Researcher: The site on this acyl carrier protein from Streptomycetaceae mixes acidic side chains with exposed hydrophobic ones, so a binder has to cover nonpolar surface without stranding the charges beside it. We start from a 92-residue minibinder.

Target: MTEHPTTTAGLTPDVEDLLVRELRVKPEALAADATLEEAGLDSLSLVELSVMLSELLDSKVSEDEIHDARTVGGLAVLVENKRRGR

Starting binder: SRRRARLLVAVLLALIPHYLRHGRDEERFEARFDERLERFERELREMDPRERFEFGLEMLARFAREAHRQGRHSRVFRRHARRIIEAFRRVA

The predicted pose of the binder on its target:
């Protein structure tokens, strides 16, 4: 009954598109238990992700919050929390 | 599209202060900046002239805020901001 279909890792298509198309993450690396480093995200990518998610969600998403999420699955939870907090 | 162009400008402007604070791996920073700038230029070309003009006004305001935050005299900021402006000029 959600308005946003999710992938195996719990990412909505718009967030997955940011990771794959904009940050060049391979789709096969988006396992829920993969760390962000294992998915191929470096320190520059985390800056970009913070900015892109903040713009996409119209809500502040900090580098610290992304770092604390640790994994792709944690990132998916962070995104959903930001959407609900509106 | 205007939305993607806005994302790319926000990214371009955020990469500069990150690099200034950490100053490591200039080659990686420049490659990332160049690639994002290329995408930005493509997005500008896809806008119609009125949309691009309105976006240009938004960019000037965003640049002014970031220049104030950076202290305007930052050589690295000015060099990279000029490259963003030049992409705009090439499309206009």
């Amino acid at each position: 009954m959600t308005e946003h279909p999710t992938t195996t890792a719990g990412l909505t298509p718009d967030v997955e598109d940011l990771l794959v198309r904009e940050l060049r993450v391979k789709p096969e690396a988006l396992a829920a238990d993969a760390t962000l480093e294992e998915a191929g995200l470096d320190s520059l990518s985390l800056v970009e992700l913070s900015v892109m998610l903040s713009e996409l969600l119209d809500s502040k998403v900090s580098e610290d919050e992304i770092h604390d999420a640790r994994t792709v699955g944690g990132l998916a939870v962070l995104v959903e929390n930001k959407r609900r907090g509106r | 599209s205007r939305r993607r162009a806005r994302l790319l400008v926000a990214v371009l402007l955020a990469l500069i202060p990150h690099y200034l604070r950490h100053g490591r791996d200039e080659e990686r920073f420049e490659a990332r900046f160049d690639e994002r700038l290329e995408r930005f230029e493509r997005e500008l070309r896809e806008m119609d002239p009125r949309e691009r003009f309105e976006f240009g006004l938004e960019m000037l305001a965003r640049f002014a805020r970031e220049a104030h935050r950076q202290g305007r005299h930052s050589r690295v900021f000015r060099r990279h901001a000029r490259r963003i402006i030049e992409a705009f000029r090439r499309v206009a």

Modeller: Every structure here is computed, and every effect on binding reflects a calculated interface score rather than a measurement. Initially, binder helix 1 lies along the target's Val47, Val51, Met52 and Glu55, while arginines on helix 2 face its Glu22, Asp42 and Glu48. Each variant is compared with the incumbent, the best design so far.

Researcher: What do the binder edits A10P, R36H and R72P do?

Modeller: Predicted affinity decreases. On helix 2, Arg36 forms a salt bridge with target Glu48 and a hydrogen bond to the Glu22 backbone; histidine reaches only Glu48, without the ion pair. Pro10 adds contact with target Val51 but may strain helix 1, and loop position 72 makes no lasting contact. The edits' effects cannot be separated.

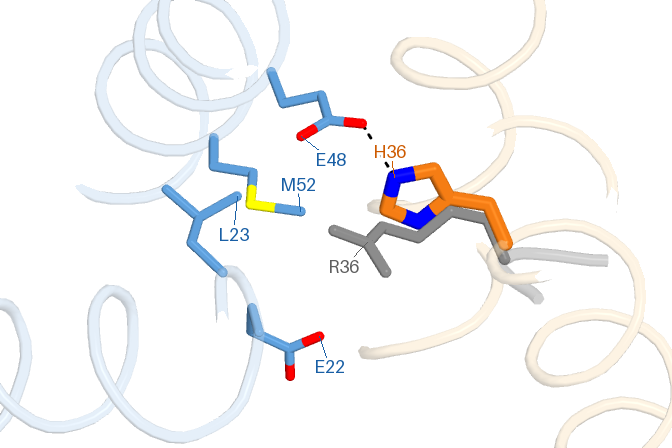
R36H near target Glu22 and Glu48, with the old side chain gray, the new one orange and target residues blue. The close-ups each come from a single predicted structure, whose polar contacts are dashed; some don't hold up in repeat predictions, and the text doesn't count them.

Researcher: How about R32D with R36Q, both on helix 2?

Modeller: That variant is far inferior by the score. Arg32 pairs with target Asp42 and Glu48, whereas aspartate puts a negative charge beside Glu48. Gln36 only grazes that glutamate and loses the bond to Glu22. This acidic patch probably needs positive partners.

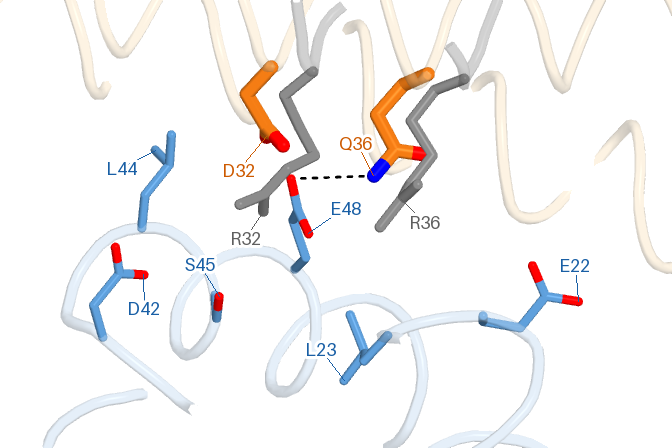
R32D and R36Q with target Glu22, Asp42, Leu44 and Glu48.

Researcher: And R36K with R62K?

Modeller: Predicted affinity is essentially unchanged. Lys36 preserves arginine's links to target Glu48 and the Glu22 backbone. On helix 3, Lys62 gives up the salt bridge to target Glu55, which suggests that pairing is dispensable. The starting design remains the incumbent.

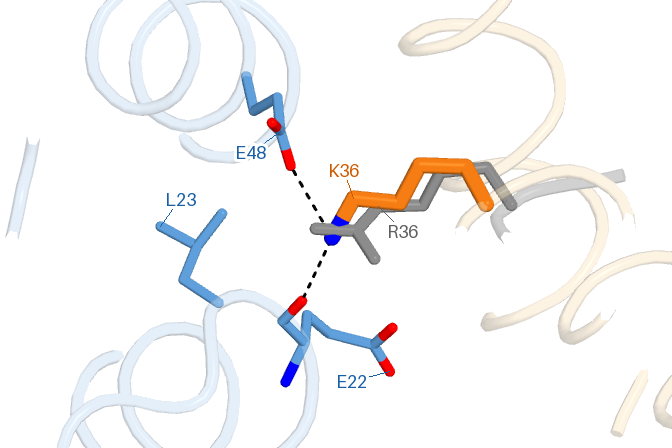
R36K beside target Glu22, Leu23 and Glu48.

Researcher: What happens with A14V on helix 1 and F29E on helix 2?

Modeller: The result is expected to be a much weaker binder, and its placement on the target is too uncertain to describe. Beforehand, Ala14 just brushes target Val47 and Val51, and Phe29 brushes Leu44. Valine might crowd the interface, or glutamate might disrupt hydrophobic packing, but both are conjectures.

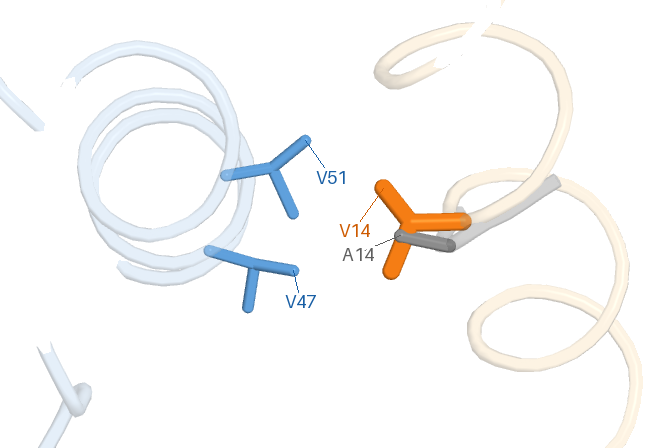
A14V with target Val47 and Val51.

Researcher: What about V11I on helix 1 with R32K?

Modeller: Predicted affinity increases, and this becomes the incumbent. Ile11 retains valine's packing on target Val51 and Met52, though not Glu48. Lys32 keeps the Glu48 salt bridge and lets go of Asp42. Along helix 1, Leu7 gains target Val51, Leu15 gains Val47, and His18 hydrogen-bonds to Ser43. That suggests a better-seated helix, without showing which edit is responsible.

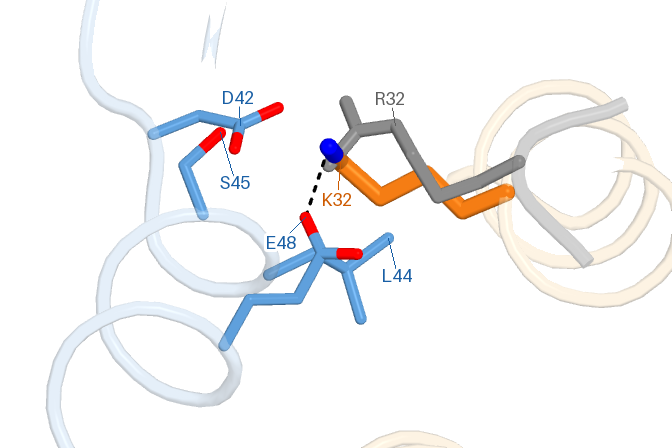
R32K among target Asp42, Leu44, Ser45 and Glu48.

Researcher: On that background, how do H18V and R39F fare?

Modeller: They are inferior by the score. His18 bonds to target Ser43 and rests against Leu44 and Val47; valine, shorter and nonpolar, keeps only Val47. On helix 2, Phe39 loses arginine's salt bridge to target Glu22 and finds no replacement. Either loss could matter.

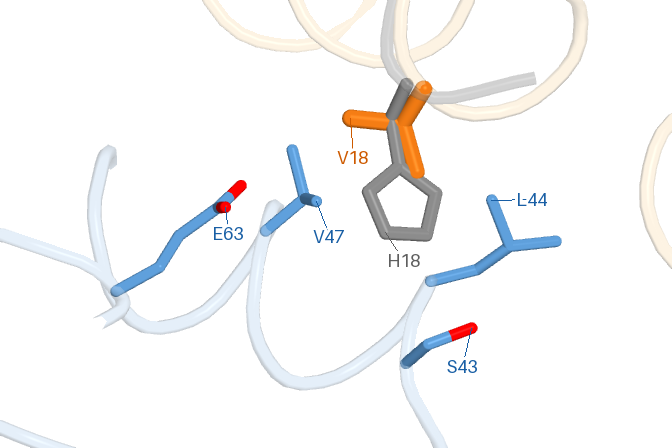
H18V facing target Ser43, Leu44 and Val47.

Researcher: Suppose we combine R4K, A10N and F29K.

Modeller: Predicted affinity decreases sharply. On helix 1, Lys4 loses a faint contact with target Glu22, and Asn10 skims Val51 as alanine does. Lys29 presses on target Leu44, while His18 loses its bond to Ser43. Both charged replacements of Phe29 appear in poor variants, hinting that it should stay hydrophobic, although asparagine may also destabilize helix 1.

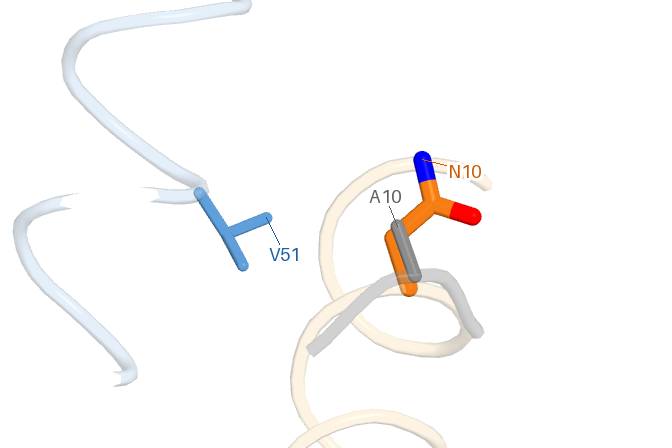
A10N next to target Val51.

Researcher: And R4K together with K32W and R36K?

Modeller: This is expected to be a weaker binder. Trp32 spreads across target Leu23, Leu44, Ser45 and Glu48, but replaces the Glu48 salt bridge with a hydrogen bond. Lys36 keeps its Glu48 pairing and loses the one with Glu22, and Lys4 again has no stable partner. Extra surface apparently does not repay the lost ion pairs.

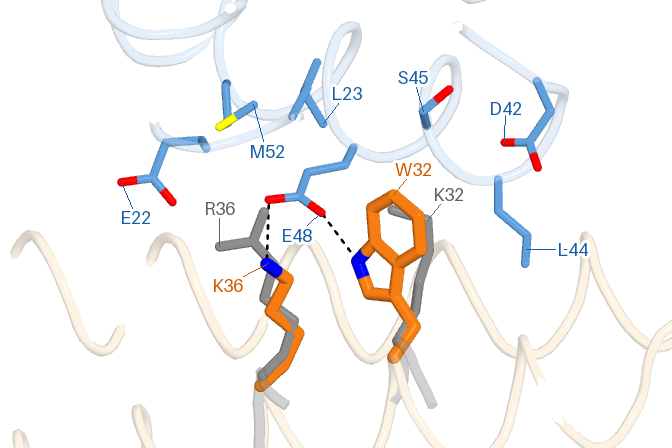
K32W and R36K with target Glu22, Leu23, Leu44 and Glu48.

Researcher: What comes of R28A on helix 2 and F55A on helix 3?

Modeller: Predicted affinity decreases. Arg28 pairs with target Asp42 and covers Leu44, which alanine hardly reaches. Binder His18 also loses Ser43 and Leu44. Binder position 55 has no persistent target contact either way, so reduced coverage around Leu44 is a plausible cause.

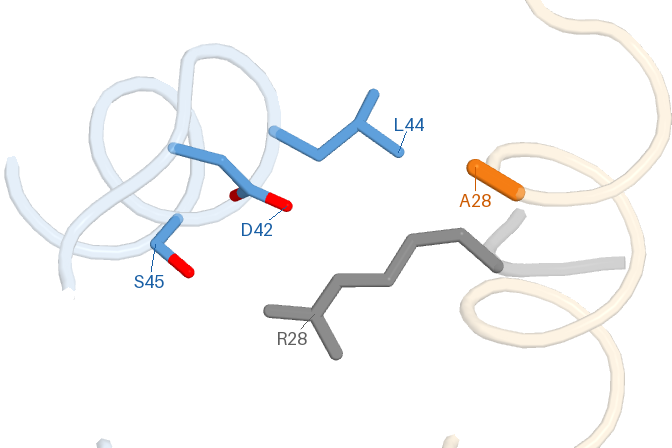
R28A near target Asp42, Leu44 and Ser45.

Researcher: How does L7E on helix 1 do alongside R28Y?

Modeller: By the score, it is greatly inferior. Tyr28 still covers target Leu44, with a hydrogen bond to Asp42 replacing the salt bridge. Leu7 spans target Val51, Met52 and Glu55, but glutamate holds only Met52, and Ile11 slips off that methionine. Charge on this hydrophobic patch is a likely problem.

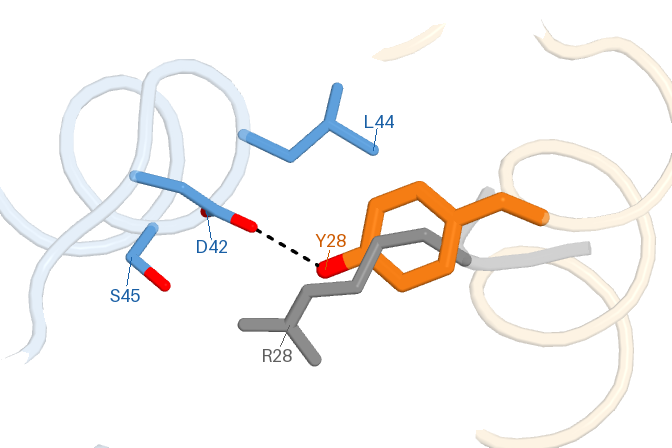
R28Y with target Asp42, Leu44 and Ser45.

Researcher: What about L7K with I11L?

Modeller: We expect a far weaker binder. Lys7 touches target Glu55 but abandons Val51 and Met52. Leu11 keeps isoleucine's contacts and adds Glu48, while Leu15 shifts from Val47 to Glu48. Neither edit is isolated, but position 7 seems to suit leucine better than a charge of either sign.

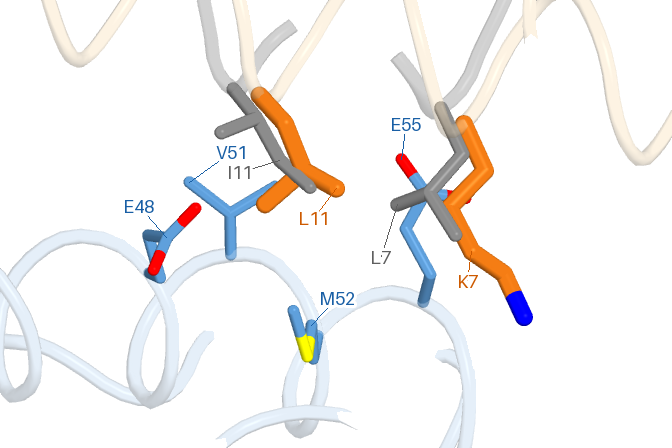
I11L and L7K against target Glu48, Val51, Met52 and Glu55.

Researcher: Take R3F, K32R and R39W together.

Modeller: The score stays about level, so the incumbent stands. On helix 1, Phe3 is as marginal as arginine near target Glu55. Arg32 regains Asp42, and Trp39 trades the Glu22 salt bridge for packing on target Glu22 and Arg24. Leu7, Leu15 and His18 lose the contacts they gained earlier, so gains and losses may cancel.

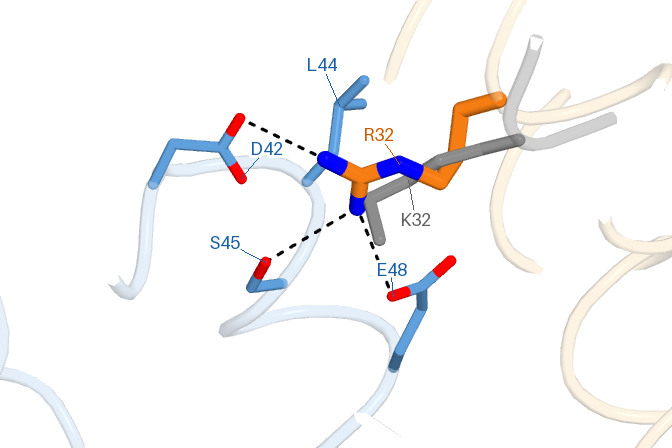
K32R with target Asp42, Leu44 and Glu48.

Researcher: And A10R with the loop edit M47L?

Modeller: This variant is superior by the score and takes over as incumbent. Where alanine scarcely touches target Val51, Arg10 packs against it and forms a salt bridge with Glu55, which binder Arg6 now joins. Arginine's long stem and charged tip suit a hydrophobic residue bordered by an acid. Binder position 47 has no regular target contact, making A10R the likelier contributor.

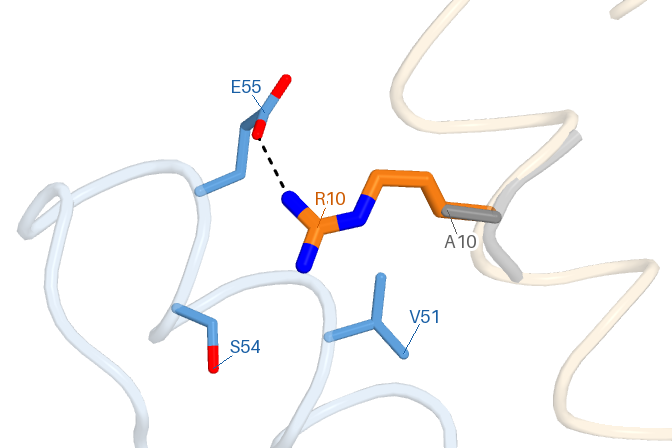
A10R beside target Val51, Ser54 and Glu55.

Researcher: What do R24V, R28A and D34N do to that design?

Modeller: It is expected to become a stronger binder, and these edits carry forward too. Binder loop position 24, with no lasting contact as arginine, packs on target Leu44 as valine. Ala28 surrenders arginine's bonds to Asp42 and Ser45 and most of its Leu44 contact. Asn34 on helix 2, like the aspartate, has no steady partner. Val24 may supply the coverage missing from the earlier R28A variant.

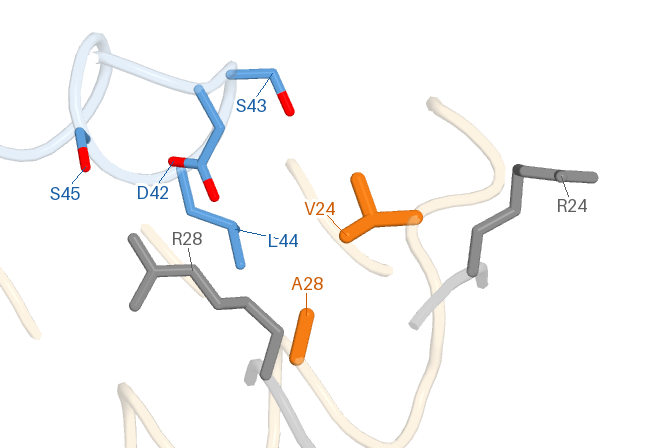
R28A and R24V around target Asp42, Ser43 and Leu44.

Researcher: How about R10Q, L15V and V24A?

Modeller: There is a large decrease in predicted affinity. Gln10 barely reaches target Val51, and neither it nor Arg6 pairs with Glu55. Val15 keeps target Leu44 but loses Val47, and Ala24 falls away from Leu44. Every edit shortens a contacting side chain, so the cost may be shared.

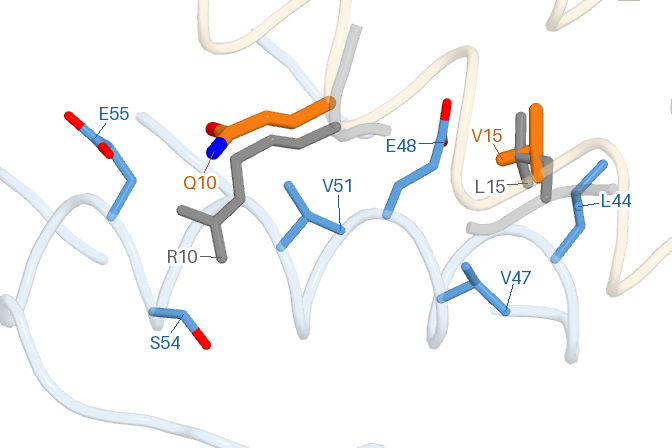
L15V and R10Q with target Leu44, Val47, Val51 and Glu55.

Researcher: What about K32R with F55A?

Modeller: Predicted affinity holds roughly steady, and the incumbent stays. Arg32 keeps lysine's contacts with target Leu44, Ser45 and Glu48 and adds Asp42, while Arg36 loses its Glu22 salt bridge. Binder position 55 again sits outside the interface, and alanine there seems tolerated.

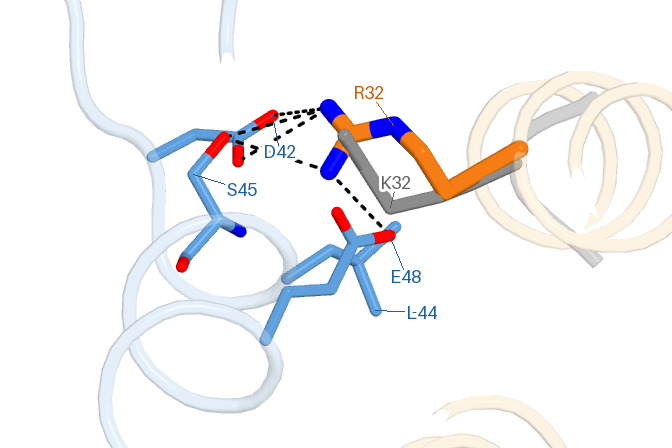
K32R near target Asp42, Ser45 and Glu48.

Researcher: And K32R with R6I on helix 1?

Modeller: It is neither superior nor inferior by the score, so it is not kept. Arg32 again adds target Asp42. Ile6 loses the Glu55 salt bridge, and Leu7 loses Met52. Arg6 may be expendable while Arg10 is present, or the changes may offset each other.

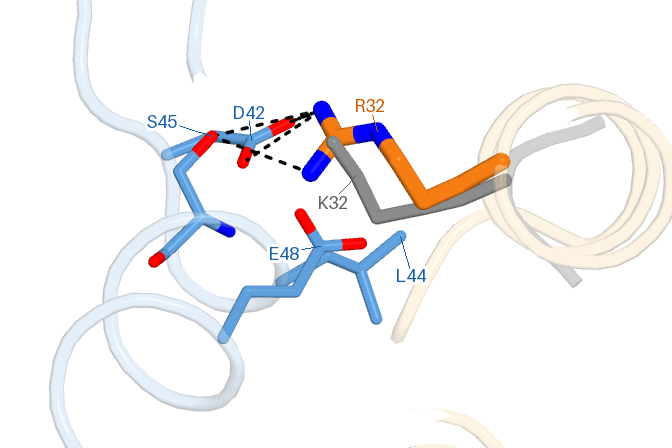
K32R alongside target Asp42, Leu44 and Ser45.

Researcher: What happens when K32R accompanies L20I on helix 1 and F77L on helix 4?

Modeller: A weaker binder is expected. Arg32 adds target Asp42 as before, and positions 20 and 77 have no sustained target contact before or after. The contacts do not explain the decline; disturbed packing within the binder is one possibility.

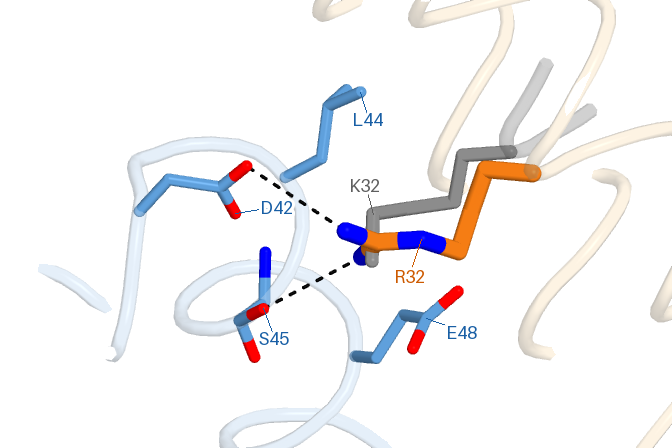
K32R with target Asp42, Leu44, Ser45 and Glu48.

Researcher: Which design is best overall?

Modeller: The one carrying A10R, V11I, R24V, R28A, R32K, D34N and M47L. It is far superior to the start by the score, with a confidently predicted interface.

Its sequence: SRRRARLLVRILLALIPHYLRHGVDEEAFEAKFNERLERFERELRELDPRERFEFGLEMLARFAREAHRQGRHSRVFRRHARRIIEAFRRVA

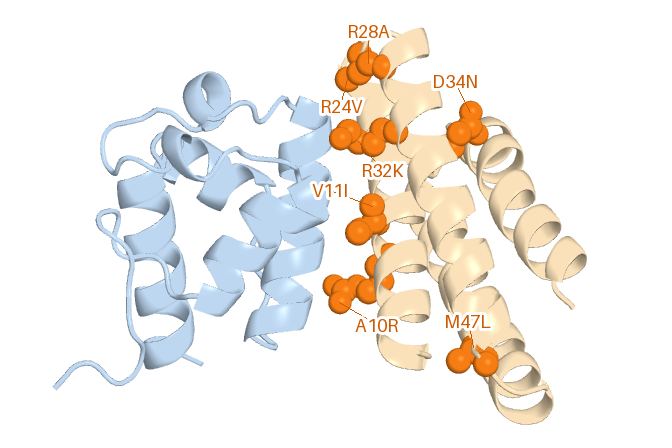
The final complex, with the target pale blue, the binder pale orange and side chains that differ from the start as orange spheres.

Researcher: So what does this target want from a binder?

Modeller: The predictions favor hydrophobic packing bordered by positive charge, though grouped edits leave individual credit uncertain. Binder Leu7 and Ile11 cover target Val51 and Met52, Leu15 covers Leu44 and Val47, and Val24 adds to Leu44, with His18 supplying a hydrogen bond to Ser43. Arginine at binder position 10 suits target Glu55, while lysine or arginine at 32 and 36 suits Glu48, with Arg36 also reaching Glu22. Pairing with Asp42 appears optional. The predictions argue against charge at binder positions 7 and 29, acidic or neutral replacements at 32 and 36, and shortening the side chains at 10, 15 and 24 together.